# Shaping a minibinder against a DUF2384 domain protein

A lone phenylalanine stood out in this binding site, on a helix among valines and leucines, with charged side chains around the rim. It belonged to our target, a DUF2384 domain-containing protein from the Telluria group.

The target sequence: MREAPGVQLFDAVEAGVPTDVVKLIAKATGEPASVIMGLAGVSQTTFVRNEAANKPLPDVAGHRIMAYLRLLATLHRMLDESGDPEQMKSFDLEGWFAHWVHESLPELGDKTPADMLRNPEGQRAVEQVLERMRGGLAA

The starting binder, a helical design of 68 residues: SPTEEEIKEVEAFADLVEKHKDDPEEIFKIILKIFAFGYSDEQLKNFLKIAEERGKENLAYVLKFMLA

Backbone model:
């Protein structure tokens, strides 16, 4: 019965990322859950099996999901530091970020931010691209 | 031992989490807001300790997730 758990949904079993977090990201961004699974590198079969067993995402997939969330939070912080608060109220940041991570960027050697999230060096490269774009996002 | 500022932060976050404890979508938004403050892992571990000591069970769930 999935309708009862509120904040307990985020209970970190053995320092893992719960499978339900994928579904919450999908809902917040307007993306299909399969797209978020692909970003994390977890197959549907593995996702369903772990969900049914009340197990977290595989470690690598969980780390990629957390990296995605930390980048989104970095974007929030940069916009709060640089943006016009009134203009930011109408901006769909989660939707923009969810789309943007799948765009090929020359700054990343024509790879996507989603590709770069596979490792910490790639995560830092994406952070640097966001920082250079900060003024344009606020406009 | 915890500073007065840390205790105030924990109490404020705990109150916010309690208001929305039955709504996982709102809790998810709160998690993003807390992440956006840019706290270090050490600061989040301090908050978790304070939350546990003061019986803030629902905030403790959130902080453990953020430290995962």
């Amino acid at each position: 019965m999935r309708e009862a758990p509120g904040v307990q949904l985020f209970d970190a079993v053995e320092a893992g990322v719960p499978t339900d977090v994928v579904k919450l990201i999908a809902k917040a961004t307007g993306e299909p859950a399969s797209v978020i699974m692909g970003l994390a590198g977890v197959s549907q079969t593995t996702f369903v099996r772990n969900e049914a067993a009340n197990k977290p995402l595989p470690d690598v997939a969980g780390h990629r999901i957390m990296a995605y969330l930390r980048l989104l939070a970095t974007l929030h912080r940069m916009l709060d530091e640089s943006g016009d608060p009134e203009q930011m109220k109408s901006f769909d940041l989660e939707g923009w970020f969810a789309h943007w991570v799948h765009e090929s960027l020359p700054e990343l050697g024509d790879k996507t931010p989603a590709d770069m999230l596979r490792n910490p060096e790639g995560q830092r490269a994406v952070e640097q691209v966001l920082e250079r774009m900060r003024g344009g996002l606020a406009a | 031992s915890p500073t007065e500022e840390e205790i105030k932060e924990v109490e404020a976050f705990a109150d916010l989490v309690e208001k929305h404890k039955d709504d996982p979508e709102e809790i998810f938004k709160i998690i993003l807001k807390i992440f956006a403050f840019g706290y270090s892992d050490e600061q989040l571990k301090n908050f978790l300790k304070i939350a546990e000591e003061r019986g803030k069970e629902n905030l403790a769930y959130v902080l453990k997730f953020m430290l995962a």

Every structure and outcome here was computed, and none was measured.

At the start, the binder's second helix laid I27, F28, I31, L32 and F35 across a hydrophobic surface that included target F10, L24, M66, L69 and L72. Its fourth helix added F65 beside that same F10, while the backbone of binder K21, in a loop, hydrogen-bonded to target V7. Each round made one or more substitutions in the binder and compared the variant with the baseline, the best design up to that point.

## Round 1: F28Y

On this prediction, F28Y made binding much stronger. In the binder's second helix, phenylalanine had rested against target F10, L24, I25, A28 and L69. Tyrosine gave up F10, kept the others and reached target E94, while binder L32 picked up target L69 and binder A36 met target A73. A ring with a polar tip plausibly suited a greasy pocket with an acid at its edge. This variant became the baseline.

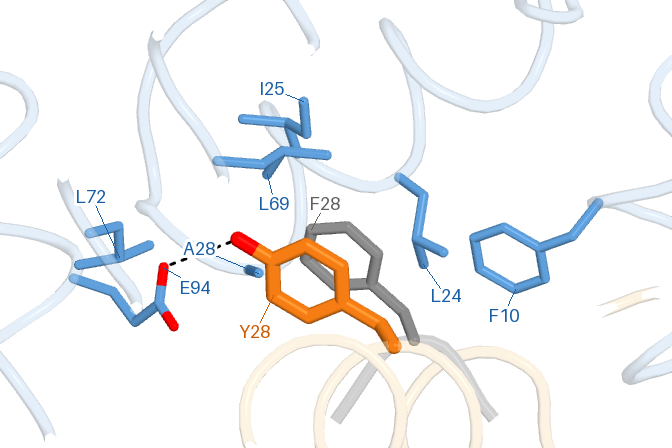
F28Y among target F10, L24, L69 and E94, with the old side chain gray, the new one orange and target residues blue. Dashes in these pictures mark polar contacts in a single prediction; only those that persist from model to model count as bonds in the text.

## Round 2: Y28S, L32V and F35E

After Y28S, L32V and F35E, the predicted affinity was far lower. These second-helix positions had covered target L24, M66, L69, L72 and their neighbors, and the variant could no longer be placed reliably on the target. Shrinking two side chains and charging another probably stripped away too much hydrophobic surface, although the blame could not be divided among them.

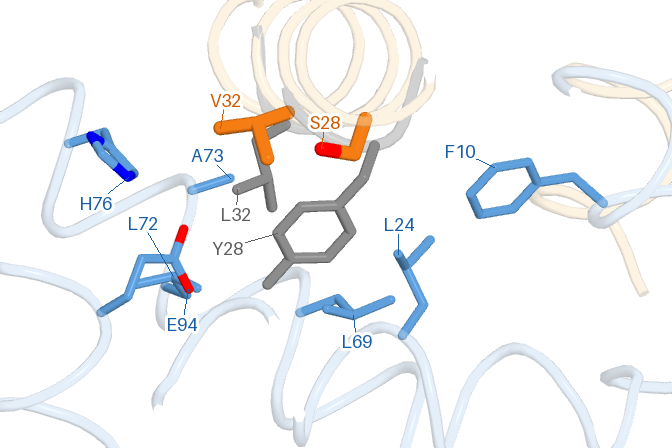
Y28S and L32V laid onto the earlier design's pose, near target F10, L24, L69, L72 and E94.

## Round 3: Y61K

Once Y61K was introduced, the design became a tighter binder in the model. Tyrosine, on the fourth helix, had lain against target V7, Q8 and D11, whereas lysine leaned only on V7. The gains appeared in the binder's loop, where K21 met target A4 and formed a backbone hydrogen bond with target G6, and binder D22 reached target P5. Perhaps the slimmer side chain let that region settle closer. Y61K was carried forward.

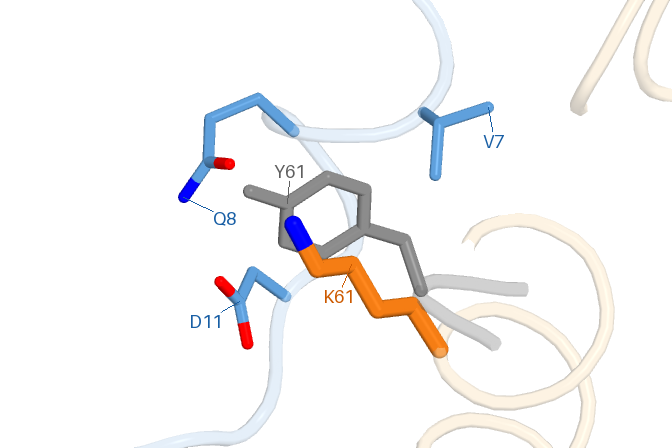
Y61K beside target V7, Q8 and D11.

## Round 4: P24A, E25M and F37K

Together, P24A, E25M and F37K were likely a wash for predicted binding. Alanine traded target L9 for L24 and made a backbone hydrogen bond with target P5. Methionine exchanged a salt bridge to target K27 for packing along L24, K27 and A28, and lysine found no lasting partner. Since the loop contacts gained in round 3 disappeared, gains and losses may have cancelled. The baseline stayed.

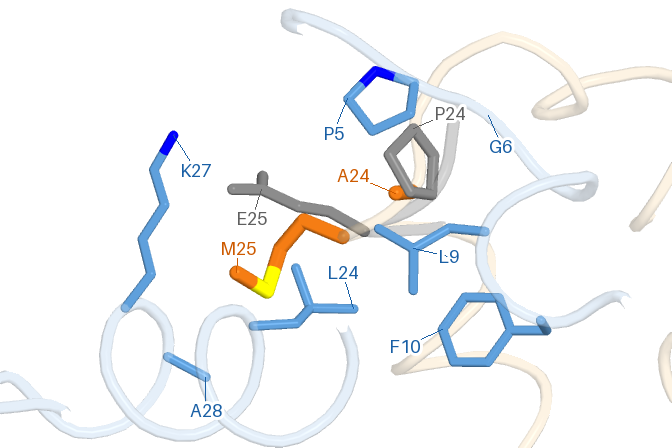
P24A and E25M with target P5, G6, L9, L24 and K27.

## Round 5: K21S

By this calculation, K21S left binding about the same. Serine preserved the loop's contact with target A4 and its hydrogen bonds to target G6 and V7. Those bonds ran from backbone to backbone, which would explain why lysine's length and charge were dispensable. The baseline kept its lysine.

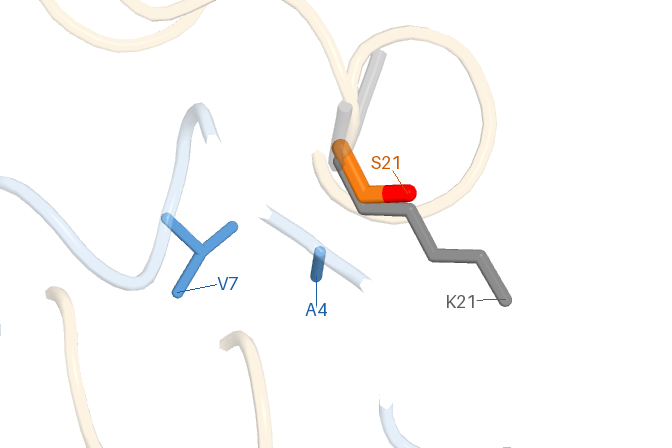
K21S next to target A4 and V7.

## Round 6: D22W

After D22W, the computed affinity fell steeply. Aspartate had sat in the binder's loop against target P5, and with tryptophan no dependable arrangement of the complex emerged. The large ring may have crowded the target's N-terminal stretch or distorted the loop. The substitution was dropped.

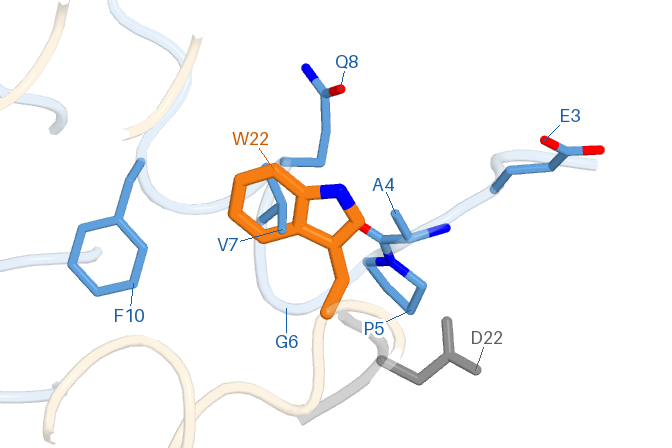
D22W laid onto the earlier design's pose, near target E3, A4, P5, G6 and V7.

## Round 7: L32V, G38D and M66F

With L32V, G38D and M66F in place, the design was predicted to be a much weaker binder. Valine lost target L69 and lay against L72, A73 and H76. Loop position 38 still only grazed target R77, and binder position 66 lost its faint contact with target M66 and R70. Elsewhere, binder F65 left target L69, and the salt bridge from binder D41 to target R70 broke. Poorer cover of L69 was a plausible cause, but no substitution was isolated, and none was kept.

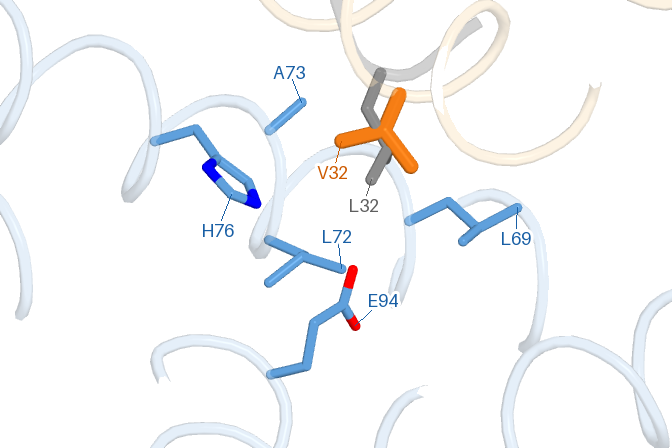
L32V with target L69, L72, A73 and H76.

## Round 8: P24T, E25W and A68S

The combination of P24T, E25W and A68S was a large predicted setback. Threonine left target L9, touched L24 and hydrogen-bonded to the backbone of target G6. Tryptophan lay on target L24 and A28, without the old salt bridge to K27, and the terminal serine met target G16. The loop contacts from round 3 vanished, but that had cost little in round 4, so the contacts did not fully explain this result.

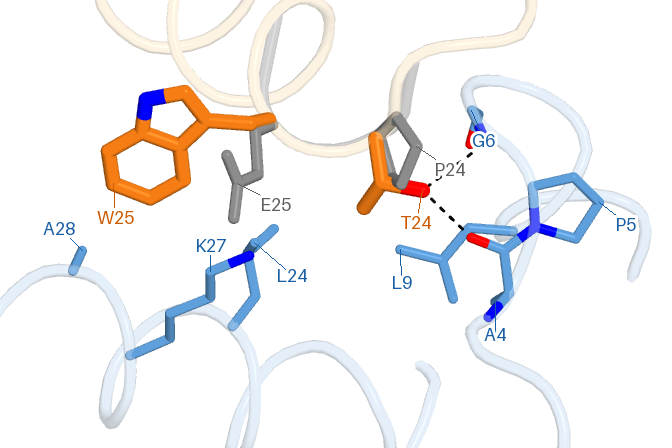
P24T and E25W among target G6, L9, L24, K27 and A28.

## Round 9: F65E

On this prediction, F65E made binding far weaker. From the fourth helix, phenylalanine had filled a hollow lined by target F10, V17, P18, V21, M66 and L69. With glutamate, the binder's placement became uncertain. Burying a carboxylate means stripping away its water, and this nonpolar hollow presumably offered nothing in return.

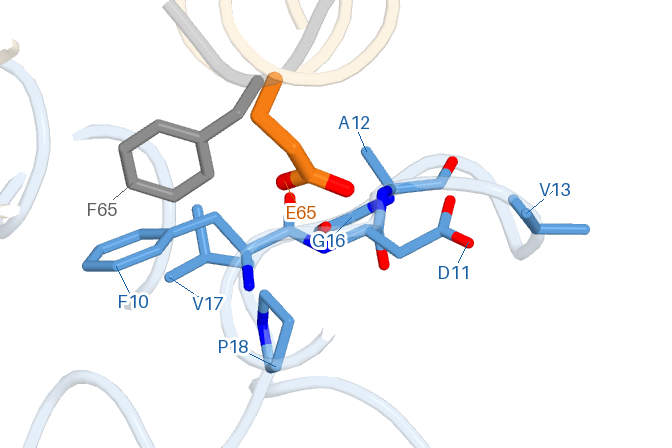
F65E laid onto the earlier design's pose, near target F10, D11, V17 and P18.

## Round 10: V10Y, F37K and N58F

After V10Y, F37K and N58F, the expected affinity was much lower. None of the new side chains held a steady contact with the target. Binder N58, on the fourth helix, had touched target V7, and the binder also lost packing against target A4, P5 and L9. Because F37K had been tolerated in round 4, suspicion fell on N58F or on V10Y in the first helix, without deciding between them.

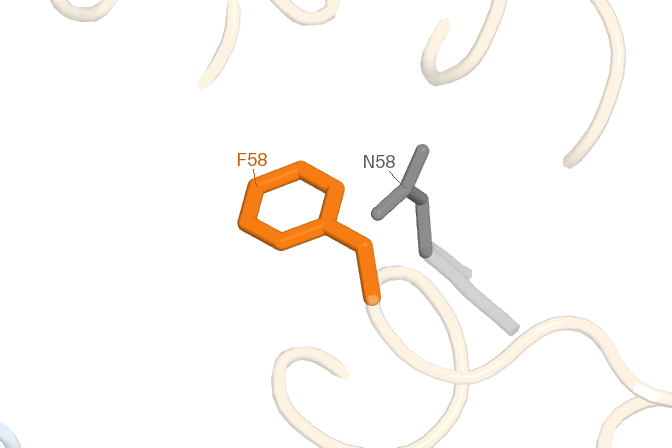
N58F with the old binder laid onto the new pose, and no target residue near enough to draw.

## Round 11: F35L

Once F35L was introduced, the modelled design became a much weaker binder. Leucine kept the ring's contacts with target M66 and R70 and added L69, and binder K61 gained a salt bridge to target D11. However, binder P24, Y28 and F65 lost target L9, L24 and P18, respectively. The branched side chain may have shifted how the whole binder sat, since its local contacts gave no reason for the drop.

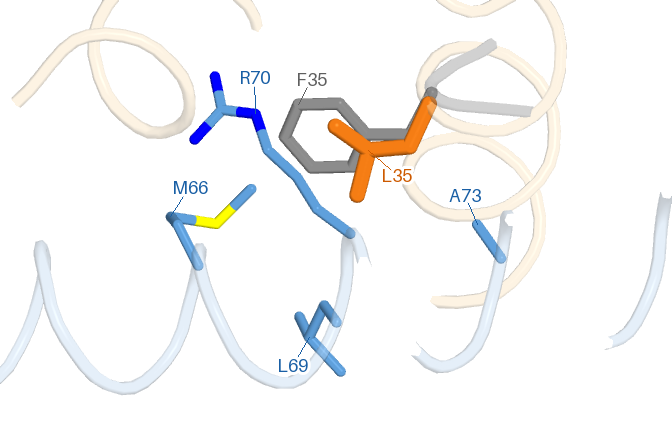
F35L against target M66, L69, R70 and A73.

## Round 12: K21L, D23Y and M66V

Taken together, K21L, D23Y and M66V were a severe setback in the prediction, leaving no trustworthy model of the complex. Binder K21 had supplied backbone bonds to target G6 and V7, while binder D23 had only skimmed target G6, and binder M66 had brushed target M66 and R70. Altered loop shape or helix packing was conceivable, but the cause remained unresolved.

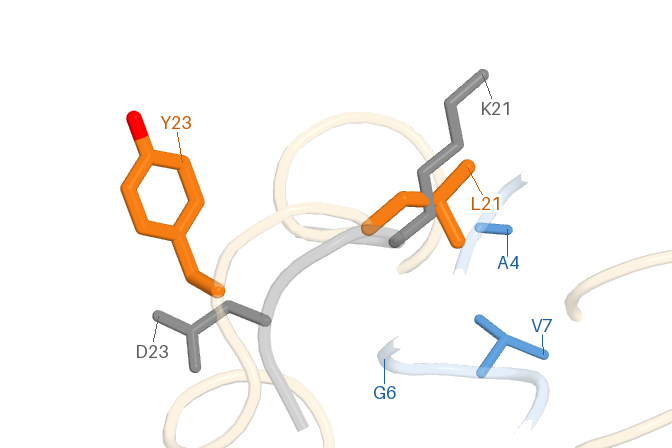
K21L and D23Y laid onto the earlier design's pose, beside target A4, G6 and V7.

## Round 13: K21M

As modelled, K21M made binding essentially no different. Methionine, like lysine and serine, touched target A4 and maintained the backbone bonds to target G6 and V7. Such different side chains behaving alike suggested that the main chain did the work at this loop position. The baseline was unchanged.

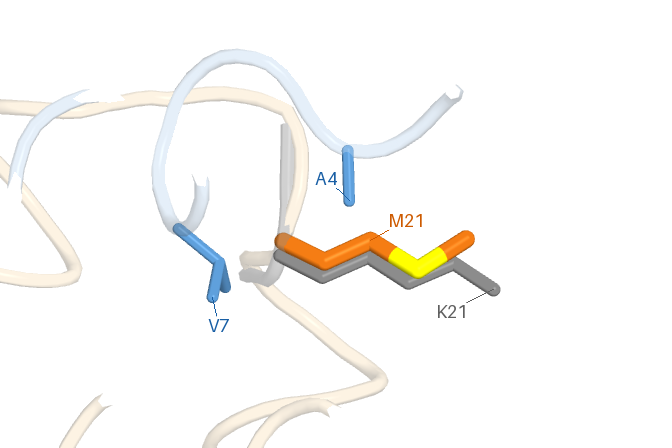
K21M alongside target A4 and V7.

## Round 14: L32F

After L32F, the predicted affinity dropped sharply. Leucine had fitted against target L69 and L72 from the middle of the second helix, and the phenylalanine variant could not be docked with any certainty. The rigid ring was probably too bulky for that space. Valine had also appeared only in losing variants, though never alone, which hinted that shape mattered as well as hydrophobicity.

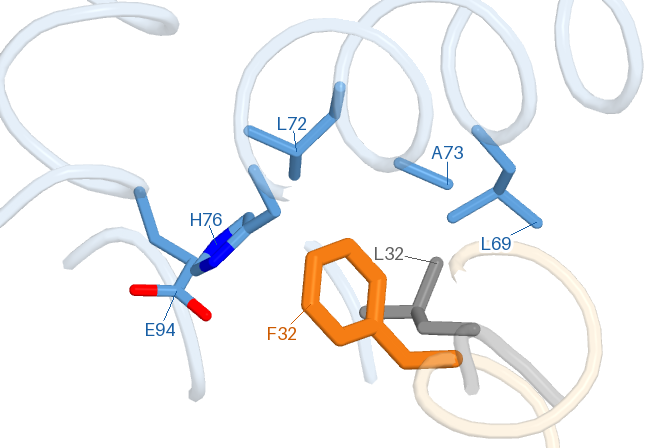
L32F near target L69, L72, A73 and H76.

## Round 15: F35K

With F35K, the design was expected to be a far weaker binder. The ring had lain against target M66 and R70, and the lysine variant had no reliable bound position. A positive charge beside the target's arginine, together with the lost hydrophobic cover, offered a reasonable explanation. The baseline was still the design from round 3.

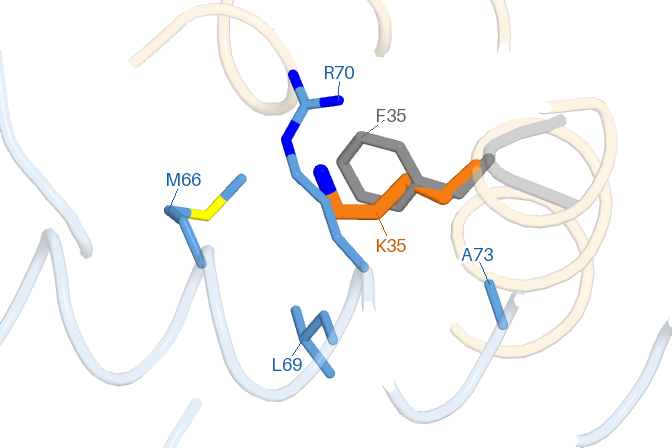
F35K laid onto the earlier design's pose, facing target M66, L69, R70 and A73.

## Round 16: E25Q, F35M and L44E

The set of E25Q, F35M and L44E was likely an improvement in predicted binding. Glutamine gave up the salt bridge to target K27 and rested on target L24. Methionine lay against target L69 and R70, leaving target M66. On the third helix, where leucine had made no steady contact, binder E44 took over from D41 in forming a salt bridge with target R70. A flexible methionine or a better-placed acid might have helped, but neither was tested alone. All three substitutions entered the baseline.

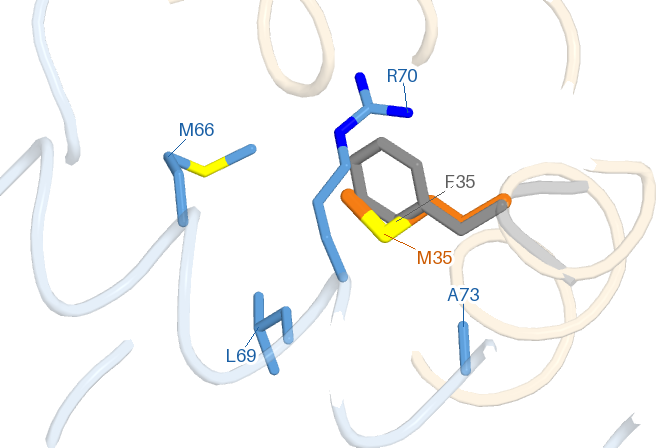
F35M with target M66, L69, R70 and A73.

## Round 17: K21I, I31V and F37E

On this prediction, K21I, I31V and F37E made binding weaker. Isoleucine at position 21 touched target V7 but lost the backbone bond to it. The shorter valine scarcely reached target F10, and glutamate, like the ring before it, only brushed target R77. Binder K61 also lost a hydrogen bond that it made to target Q8 in the baseline. Any of these losses could have contributed, and the variant was set aside.

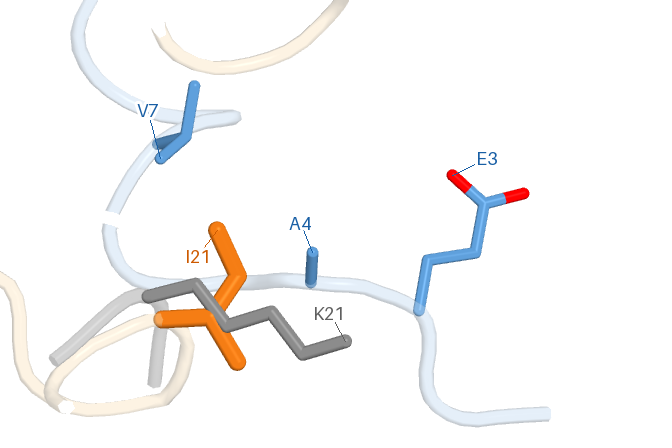
K21I near target E3, A4 and V7.

## Round 18: F37I

After F37I, the computed affinity was about the same. Both side chains sat on the second helix at the fringe of the interface, just within reach of target R77, which probably explained the indifference. Binder P24 and Y28 gained target L24 and I25, respectively, with no evident benefit. The baseline stood.

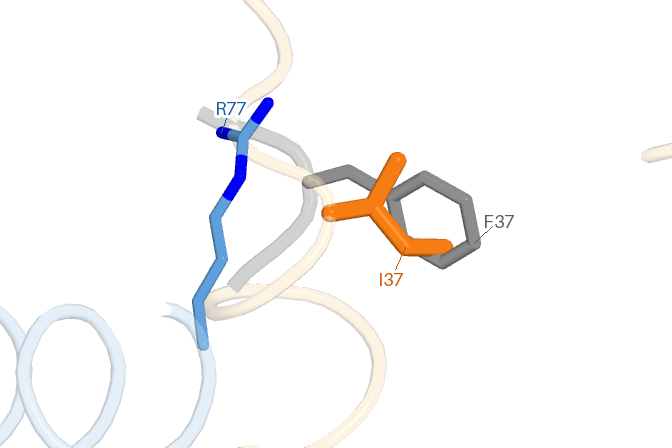
F37I beside target R77.

## What the target wanted from a binder

The best design came from round 16 and carried E25Q, F28Y, F35M, L44E and Y61K. It was predicted to bind far better than the start, with a confidently modelled interface.

Its sequence: SPTEEEIKEVEAFADLVEKHKDDPQEIYKIILKIMAFGYSDEQEKNFLKIAEERGKENLAKVLKFMLA

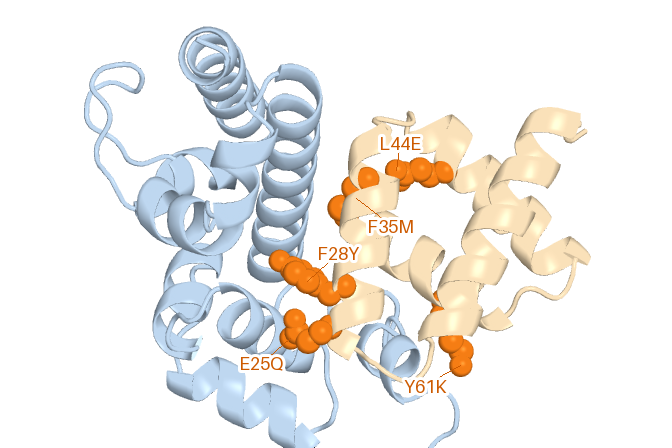
The whole final complex, with the target pale blue, the binder pale orange and the side chains that differ from the start as orange spheres.

The predictions favored a closely fitted hydrophobic center. Binder F65 filled the hollow beside target F10, binder I27 and I31 covered F10 itself, and binder L32 fitted against target L69 and L72. Position 28 did best with tyrosine, which hydrogen-bonded to target E94 in the final model. Position 35 accepted phenylalanine or, alongside E25Q and L44E, methionine.

Around that center, the favored design paired its loop backbone at position 21 with target G6 and V7, placed lysine at 61 by target V7 and Q8, and offered an acid at 44 to target R70. Position 21 tolerated serine or methionine, and position 37 tolerated isoleucine.

The predictions argued against glutamate at binder position 65, lysine or leucine at 35, phenylalanine at 32 and tryptophan at 22. They favored side chains that matched the shape of the target's nonpolar surface, with charges kept to the rim.